# A minibinder against a Microbacterium SIP domain

The target is a SIP domain-containing protein from an unclassified Microbacterium, and the binder has 80 residues. All structures and binding effects here are computed rather than measured.

Target sequence: MDVAGDSFIEPDWDTLTGAVLLAGDANDVPAMVAIAERVPEGTHVTMLIESFATIQRHRVRVPEHVAVTWLIRDRQPCDPSPCAIRGRGERLAVGVYAWCAEWACDAAVHCTVWLGPRTSPHIVRMAQAQLRPA

Starting design: SGYYMKILIAKIDGKPIRVYLLVYEYENSVDLDVFIVIPREGGKIEVEKIPGKNEKELLERIFEFFKKKYPGHKVEMKEE

Co-folded model of the target and the binder:
Amino acid sequence: MDVAGDSFIEPDWDTLTGAVLLAGDANDVPAMVAIAERVPEGTHVTMLIESFATIQRHRVRVPEHVAVTWLIRDRQPCDPSPCAIRGRGERLAVGVYAWCAEWACDAAVHCTVWLGPRTSPHIVRMAQAQLRPA
Amino acid sequence: SGYYMKILIAKIDGKPIRVYLLVYEYENSVDLDVFIVIPREGGKIEVEKIPGKNEKELLERIFEFFKKKYPGHKVEMKEE
């Protein structure tokens, strides 16, 4: 199980198996797409993209096996409720936590997590803790 | 005001789904972000916002959300 940032040592994406999480903000999309294109078709890939404005959401051109989820911070269209703006990293933290909790419990699945360079340090530490062996 | 994470188990025809909630508490209301854990194939995470006046109302609305999402299925909810 691995957690990697973009600024240090990059995994050999071409050989990864199991499950991969790519998580970051809208500015990280080009980097995450480049990684997703390298990961083999038999490996599960999840991409979490946090952005403030809904207008920043767009169709991300990735292989079909890549699941893309946008985490919008701005007010969401909700019927009938008032919307609230979310703090930076709040939804991303829960998304990363949930992914790790679901995949890391299976010892037969190798898990690799990539977090964008602007990701809050507490999210990085939380992911590392979730992926470490007991 | 503040926020915290909570975990619920939704059972759809007896099959469990973990629901990760980001709960925001305000003086007179509670907002809820519902993260639905995706089957391991594909790895998709669904996000839904559910507003309410208190935790009981939020749980009722989460229950109704799942009933609408899985019509004709047996839906059960409980706190982990």

The binder lays a beta sheet across the target helix that carries E90 to E102. Binder M5, Y20, L22 and F35 cover the helix's exposed face, including V94, Y97 and A98. At one end, binder D31 and D33 form salt bridges with target R86. Along the sheet's edge, binder G43 and I45 make backbone hydrogen bonds to the target strand residues T46 and T69.

Each step edits the baseline, meaning the best design so far, and is judged against it.

## The sheet over the helix

Problem 1. Is the Y20L variant predicted to outperform the baseline at binding?

Solution. No, it underperforms by a wide margin. Binder Y20, on strand 2, rests against target Y97, A98 and A101 and hydrogen-bonds to E102. With leucine, the binder has no reliably modelled placement. Losing both the broad ring and its hydroxyl is a plausible cause.

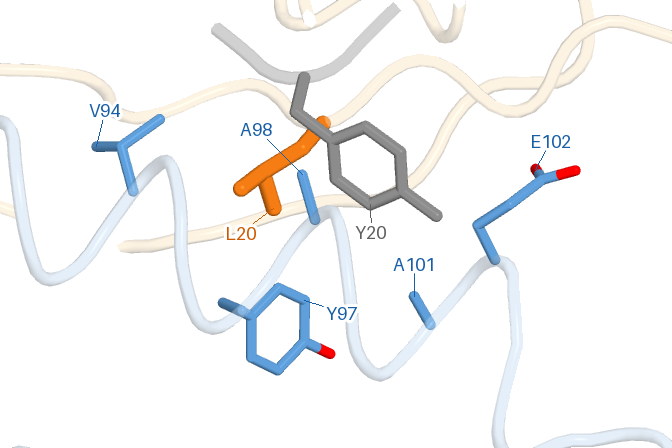
Y20L near target V94, Y97, A98, A101 and E102, with the old side chain gray, the new one orange and target residues blue. Each close-up shows one of several predicted models, with close polar atoms joined by dashes; some don't hold up in repeat predictions, and the text doesn't count them.

Problem 2. Does F35L push the predicted affinity up or down?

Solution. Neither direction, it seems. Binder F35, on strand 3, lies against target R91, V94 and G95. Leucine keeps only V94, and binder I45 also loses touch with G95. A smaller hydrophobic group on V94 apparently suffices here, but the baseline keeps phenylalanine.

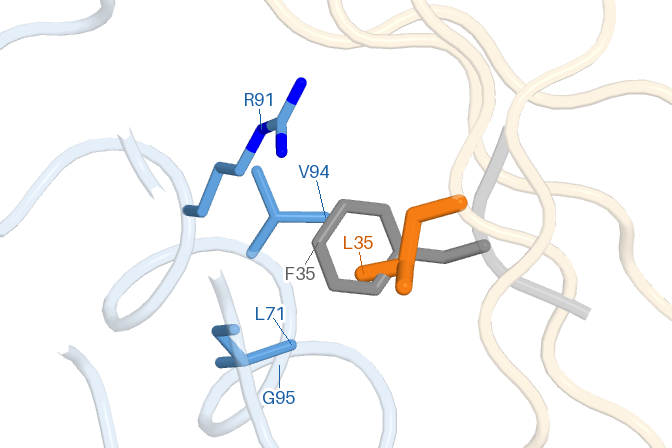
F35L beside target L71, R91, V94 and G95.

Problem 3. Does P51S improve the computed affinity for the target?

Solution. Yes, affinity improves greatly, and this variant becomes the baseline. Neither proline nor serine at this strand 4 position touches the target consistently, yet the binder shifts. Its Y3 and L22 leave target E90 for H122 and A93, respectively, its M5 reaches M126, and its Y24 stops resting on R86. Removing proline's backbone constraint may let the sheet settle differently, though the contacts do not establish why.

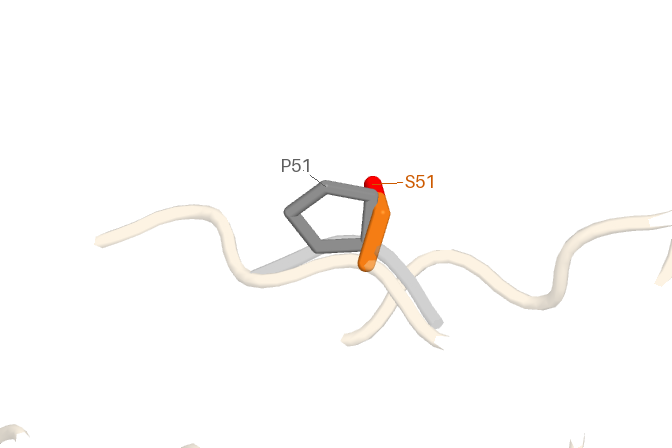
P51S, with the old binder laid onto the new pose and no target residue close enough to draw.

Problem 4. Is Y20V expected to bind better than the baseline?

Solution. No, it underperforms and is dropped. Valine still touches target Y97 and A98, but gives up tyrosine's contacts with A101 and E102, including the hydrogen bond. Together with Y20L, this suggests that the site rewards a long aromatic side chain with a polar tip.

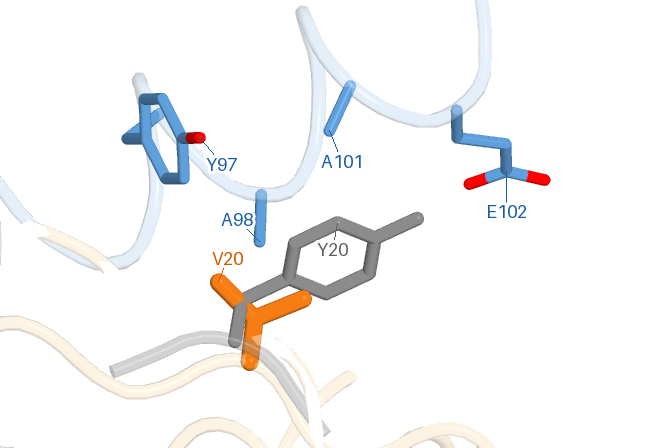
Y20V beside target Y97, A98, A101 and E102.

## The flanks of the sheet

Problem 5. Which way do Y3K, Y24V and F35Y together move the predicted affinity?

Solution. Far down. In the baseline, binder Y3 leans on target H122, Y24 lies against E90 and hydrogen-bonds to H122, and F35 covers E90, R91 and V94. The variant cannot be positioned with confidence. Stripping both tyrosines from around H122 could be responsible, but the three edits cannot be separated.

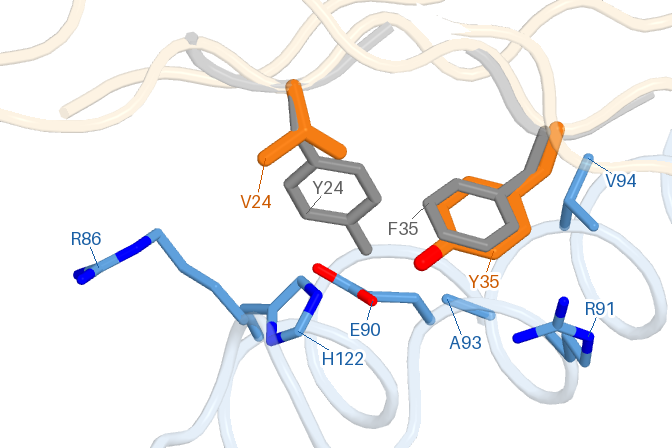
F35Y and Y24V, laid onto the earlier design's pose, near target R86, E90, R91, A93, V94 and H122.

Problem 6. Do Y26K, K44Q and I45W improve the modelled affinity?

Solution. No, affinity drops sharply. Binder Y26, in a loop, rests on target R86 and hydrogen-bonds to E90. On strand 4, K44 only grazes target A67 to T69, while I45 fits against L48 and T69 and bonds to T69 through its backbone. No dependable pose remains. Lysine might repel R86, or tryptophan might crowd the strand edge.

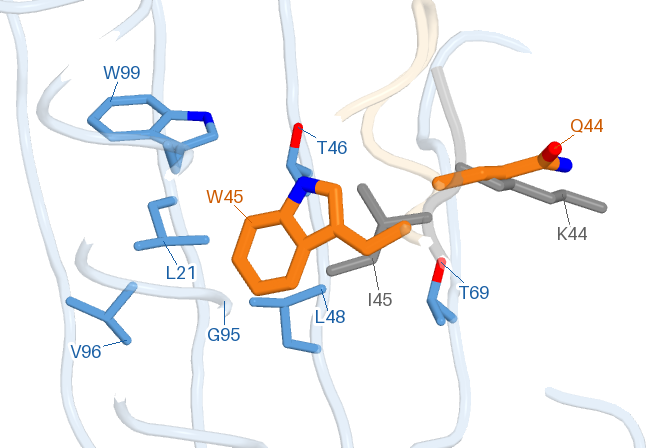
I45W and K44Q, laid onto the earlier design's pose, near target L21, T46, L48, T69, G95, V96 and W99.

Problem 7. Is a variant with Y26W, I45N and V47D predicted to outperform the baseline?

Solution. No, it falls far short, and its placement is uncertain. Binder I45 and V47 normally cover target L48, T69, L71, R91 and V94. Asparagine and aspartate would be costly to bury on this largely nonpolar patch, even with R91 nearby. Tryptophan also removes the Y26 hydroxyl available to target E90, so the blame may be shared.

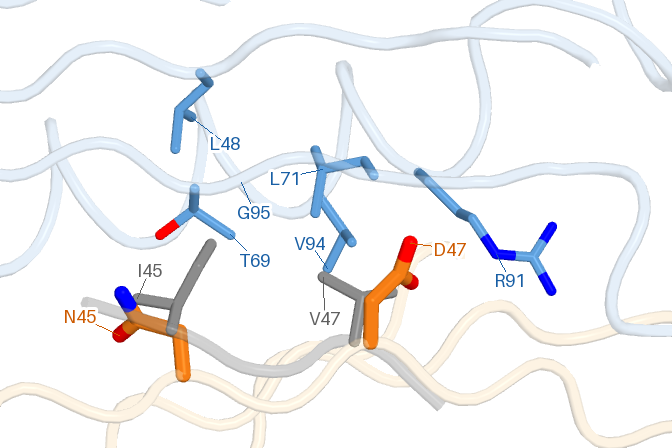
V47D and I45N, laid onto the earlier design's pose, near target L48, T69, L71, R91, V94 and G95.

## Side chains around the helix

Problem 8. Does F35W raise or lower the expected affinity?

Solution. It lowers it greatly. Binder F35 fits against target E90, R91 and V94, whereas tryptophan yields no trustworthy pose. Since leucine is tolerated in the starting design, the double ring is probably too bulky for the space between sheet and helix.

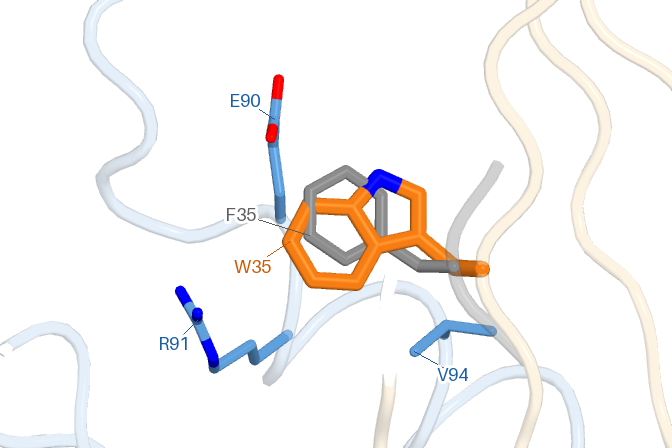
F35W beside target E90, R91 and V94.

Problem 9. Is affinity predicted to improve with Y24W?

Solution. No, it drops steeply. Binder Y24, on strand 2, spans target E90 and H122, hydrogen-bonding to the histidine. With tryptophan, the binding arrangement is unresolved. Its ring is wider and its polar group sits elsewhere, so being aromatic seems not to be enough.

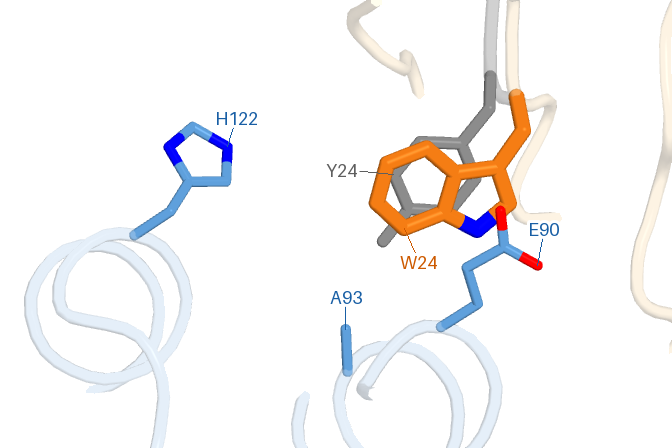
Y24W beside target E90, A93 and H122.

Problem 10. Does I45L outperform the baseline in predicted binding?

Solution. No, it does far worse. The binder's isoleucine nestles against target L48 and T69, while leucine leaves no convincing pose. The two are equally large and hydrophobic, so shape may matter: isoleucine branches next to the backbone and favors strands, which could support the backbone bond to T69.

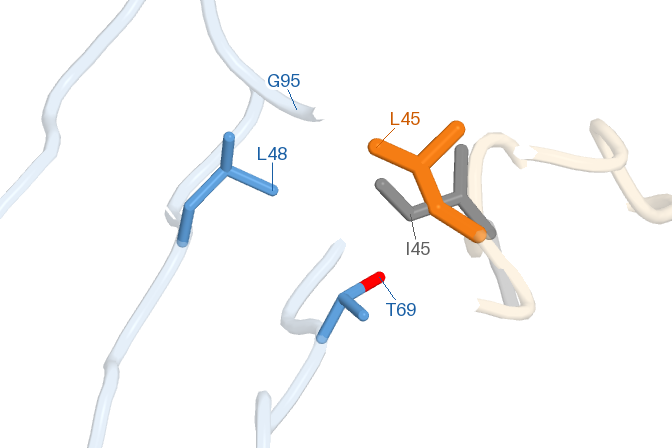
I45L beside target L48, T69 and G95.

## Along the first two strands

Problem 11. Does K6E send the computed affinity up or down?

Solution. Down, by a lot. Binder K6, on strand 1, only brushes target Y97, yet with glutamate the complex is no longer modelled reliably. So faint a contact does not explain the loss. The charge reversal may disturb the binder itself.

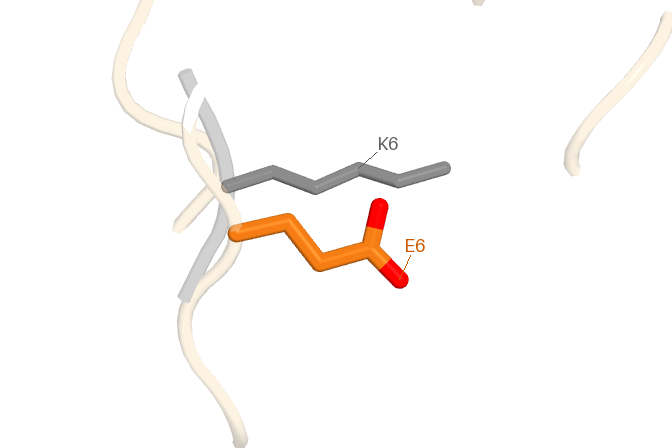
K6E, with no target residue close enough to draw.

Problem 12. Does L21H improve the predicted affinity?

Solution. No, it falls heavily, with no well-defined pose. Binder L21 makes only glancing contact with target V94 and Y97. Strand side chains alternate sides, so between Y20 and L22 it probably faces the binder's core, where a polar histidine could unsettle the fold.

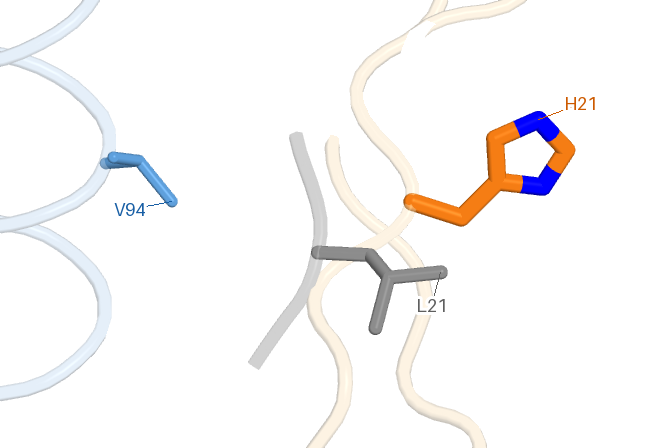
L21H, laid onto the earlier design's pose, near target V94.

## Around target R86, E90 and V94

Problem 13. Are Y24G, Y26I and K44G together expected to beat the baseline?

Solution. No, they underperform severely, and the binder's position is in doubt. The edits remove the side chains that hydrogen-bond to target H122 and E90, along with K44's light touch on the target strand. Two glycines may also loosen the sheet. Any of these could contribute.

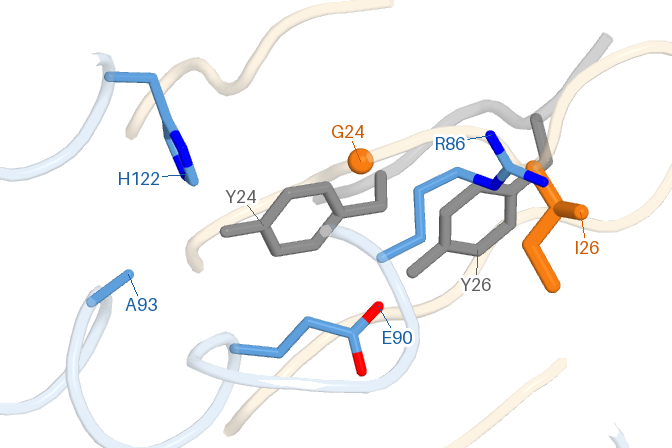
Y26I and Y24G, laid onto the earlier design's pose, near target R86, E90, A93 and H122.

Problem 14. In which direction do L22F, F35I and I36L take the modelled affinity?

Solution. Steeply down. Binder L22 sits on target A93 and V94, F35 meets V94 too, and I36 just skims it. The variant has no credible placement. All three replacements are hydrophobic, which suggests a poor fit of shapes around V94, though no single edit is isolated.

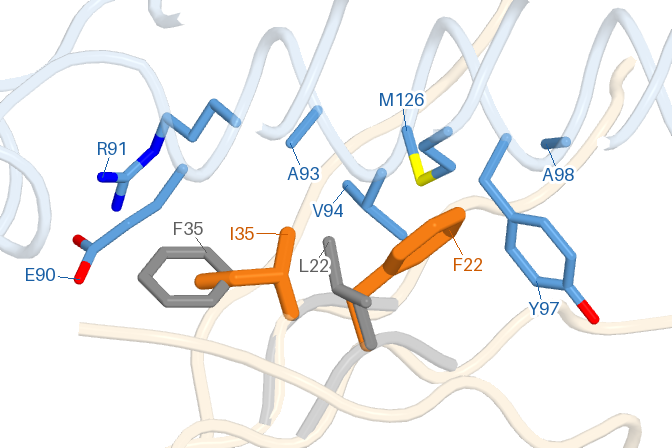
F35I and L22F, laid onto the earlier design's pose, near target E90, R91, A93, V94, Y97, A98 and M126.

Problem 15. Is Y24D predicted to improve affinity?

Solution. No, affinity drops greatly. Aspartate trades tyrosine's contacts with target E90 and H122 for a salt bridge with R86, and the binder shifts. Its Y3 returns to E90, L22 meets R86, and R18 bonds to the backbone of A101. Meanwhile Y3, M5 and L22 lose target H122, M126 and A93, all gained with P51S. The new pairings apparently cannot replace that surface.

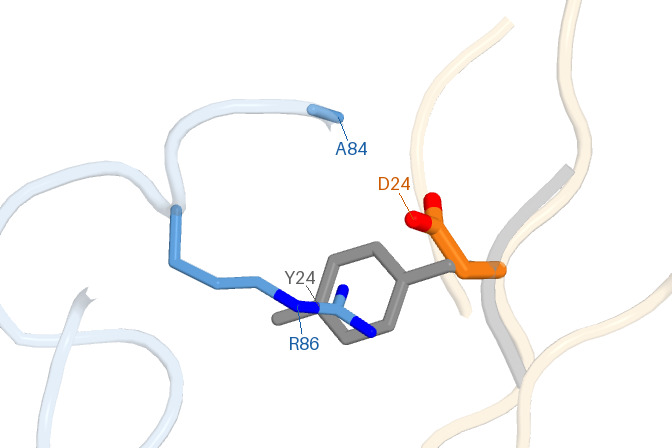
Y24D, with the old binder laid onto the new pose, near target A84 and R86.

Problem 16. Is a variant with F35Y, V37A and K78R predicted to outperform the baseline?

Solution. Yes, by a wide margin, and all three edits are kept. Binder Y35 retains the ring's contacts with target E90, R91 and V94 and adds a hydrogen bond to E90. A37 keeps V94 but releases A98, and position 78 has no consistent target contact either way.

Elsewhere, binder D33 gains a salt bridge with target R86, P39 meets E102, and G43 makes a backbone bond to T46, while I45 loses its side-chain contact with T69. The added hydroxyl and smaller alanine may seat the sheet more closely. No edit can take sole credit, however, and F35Y also appears in the much weaker variant of step 5.

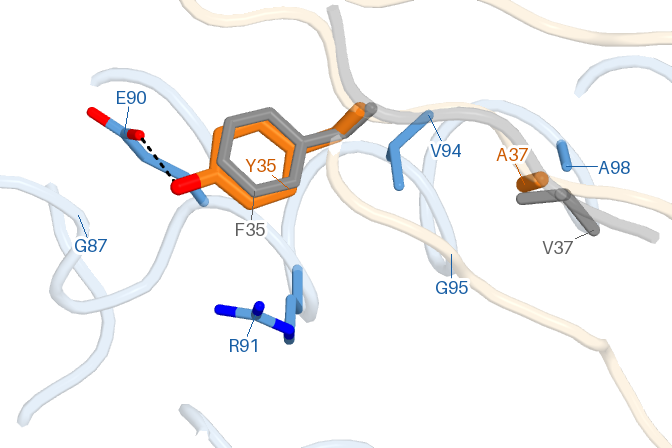
F35Y and V37A beside target G87, E90, R91, V94, G95 and A98.

## What this target wants

The best design overall carries P51S, F35Y, V37A and K78R. It is predicted to bind far better than the start, through a confidently modelled interface.

Final design: SGYYMKILIAKIDGKPIRVYLLVYEYENSVDLDVYIAIPREGGKIEVEKISGKNEKELLERIFEFFKKKYPGHKVEMREE

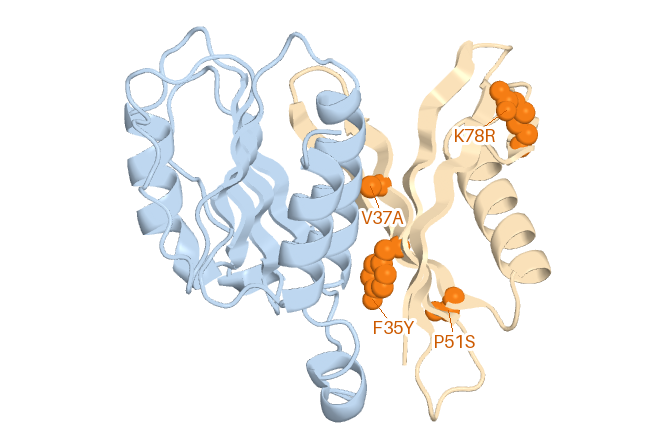
The final complex, with the target pale blue, the binder pale orange and side chains that differ from the start as orange spheres.

The predictions favor a sheet with a close-fitting, nonpolar center and tyrosines around it. Binder M5, L22 and A37 cover target A93, V94, Y97 and M126. Tyrosines pair ring packing with hydrogen bonds: binder Y20 to target E102, Y24 to H122, and Y26 and Y35 to E90. Single edits support tyrosine most directly at positions 20 and 24. Binder Y3 adds contact with target H122, and S29 and D33 supply polar partners for R86.

On strand 4, the predictions favor branched hydrophobic residues at binder 45 and 47, against target L48 and L71, with backbone bonds to T46 and T69. They also prefer serine to proline at 51, which accompanies the shift toward H122 and M126.

They disfavor leucine or valine at binder position 20, tryptophan at 24 or 35, aspartate at 24 and even leucine at 45. Binder K6 and L21 are also best retained, although they hardly meet the target.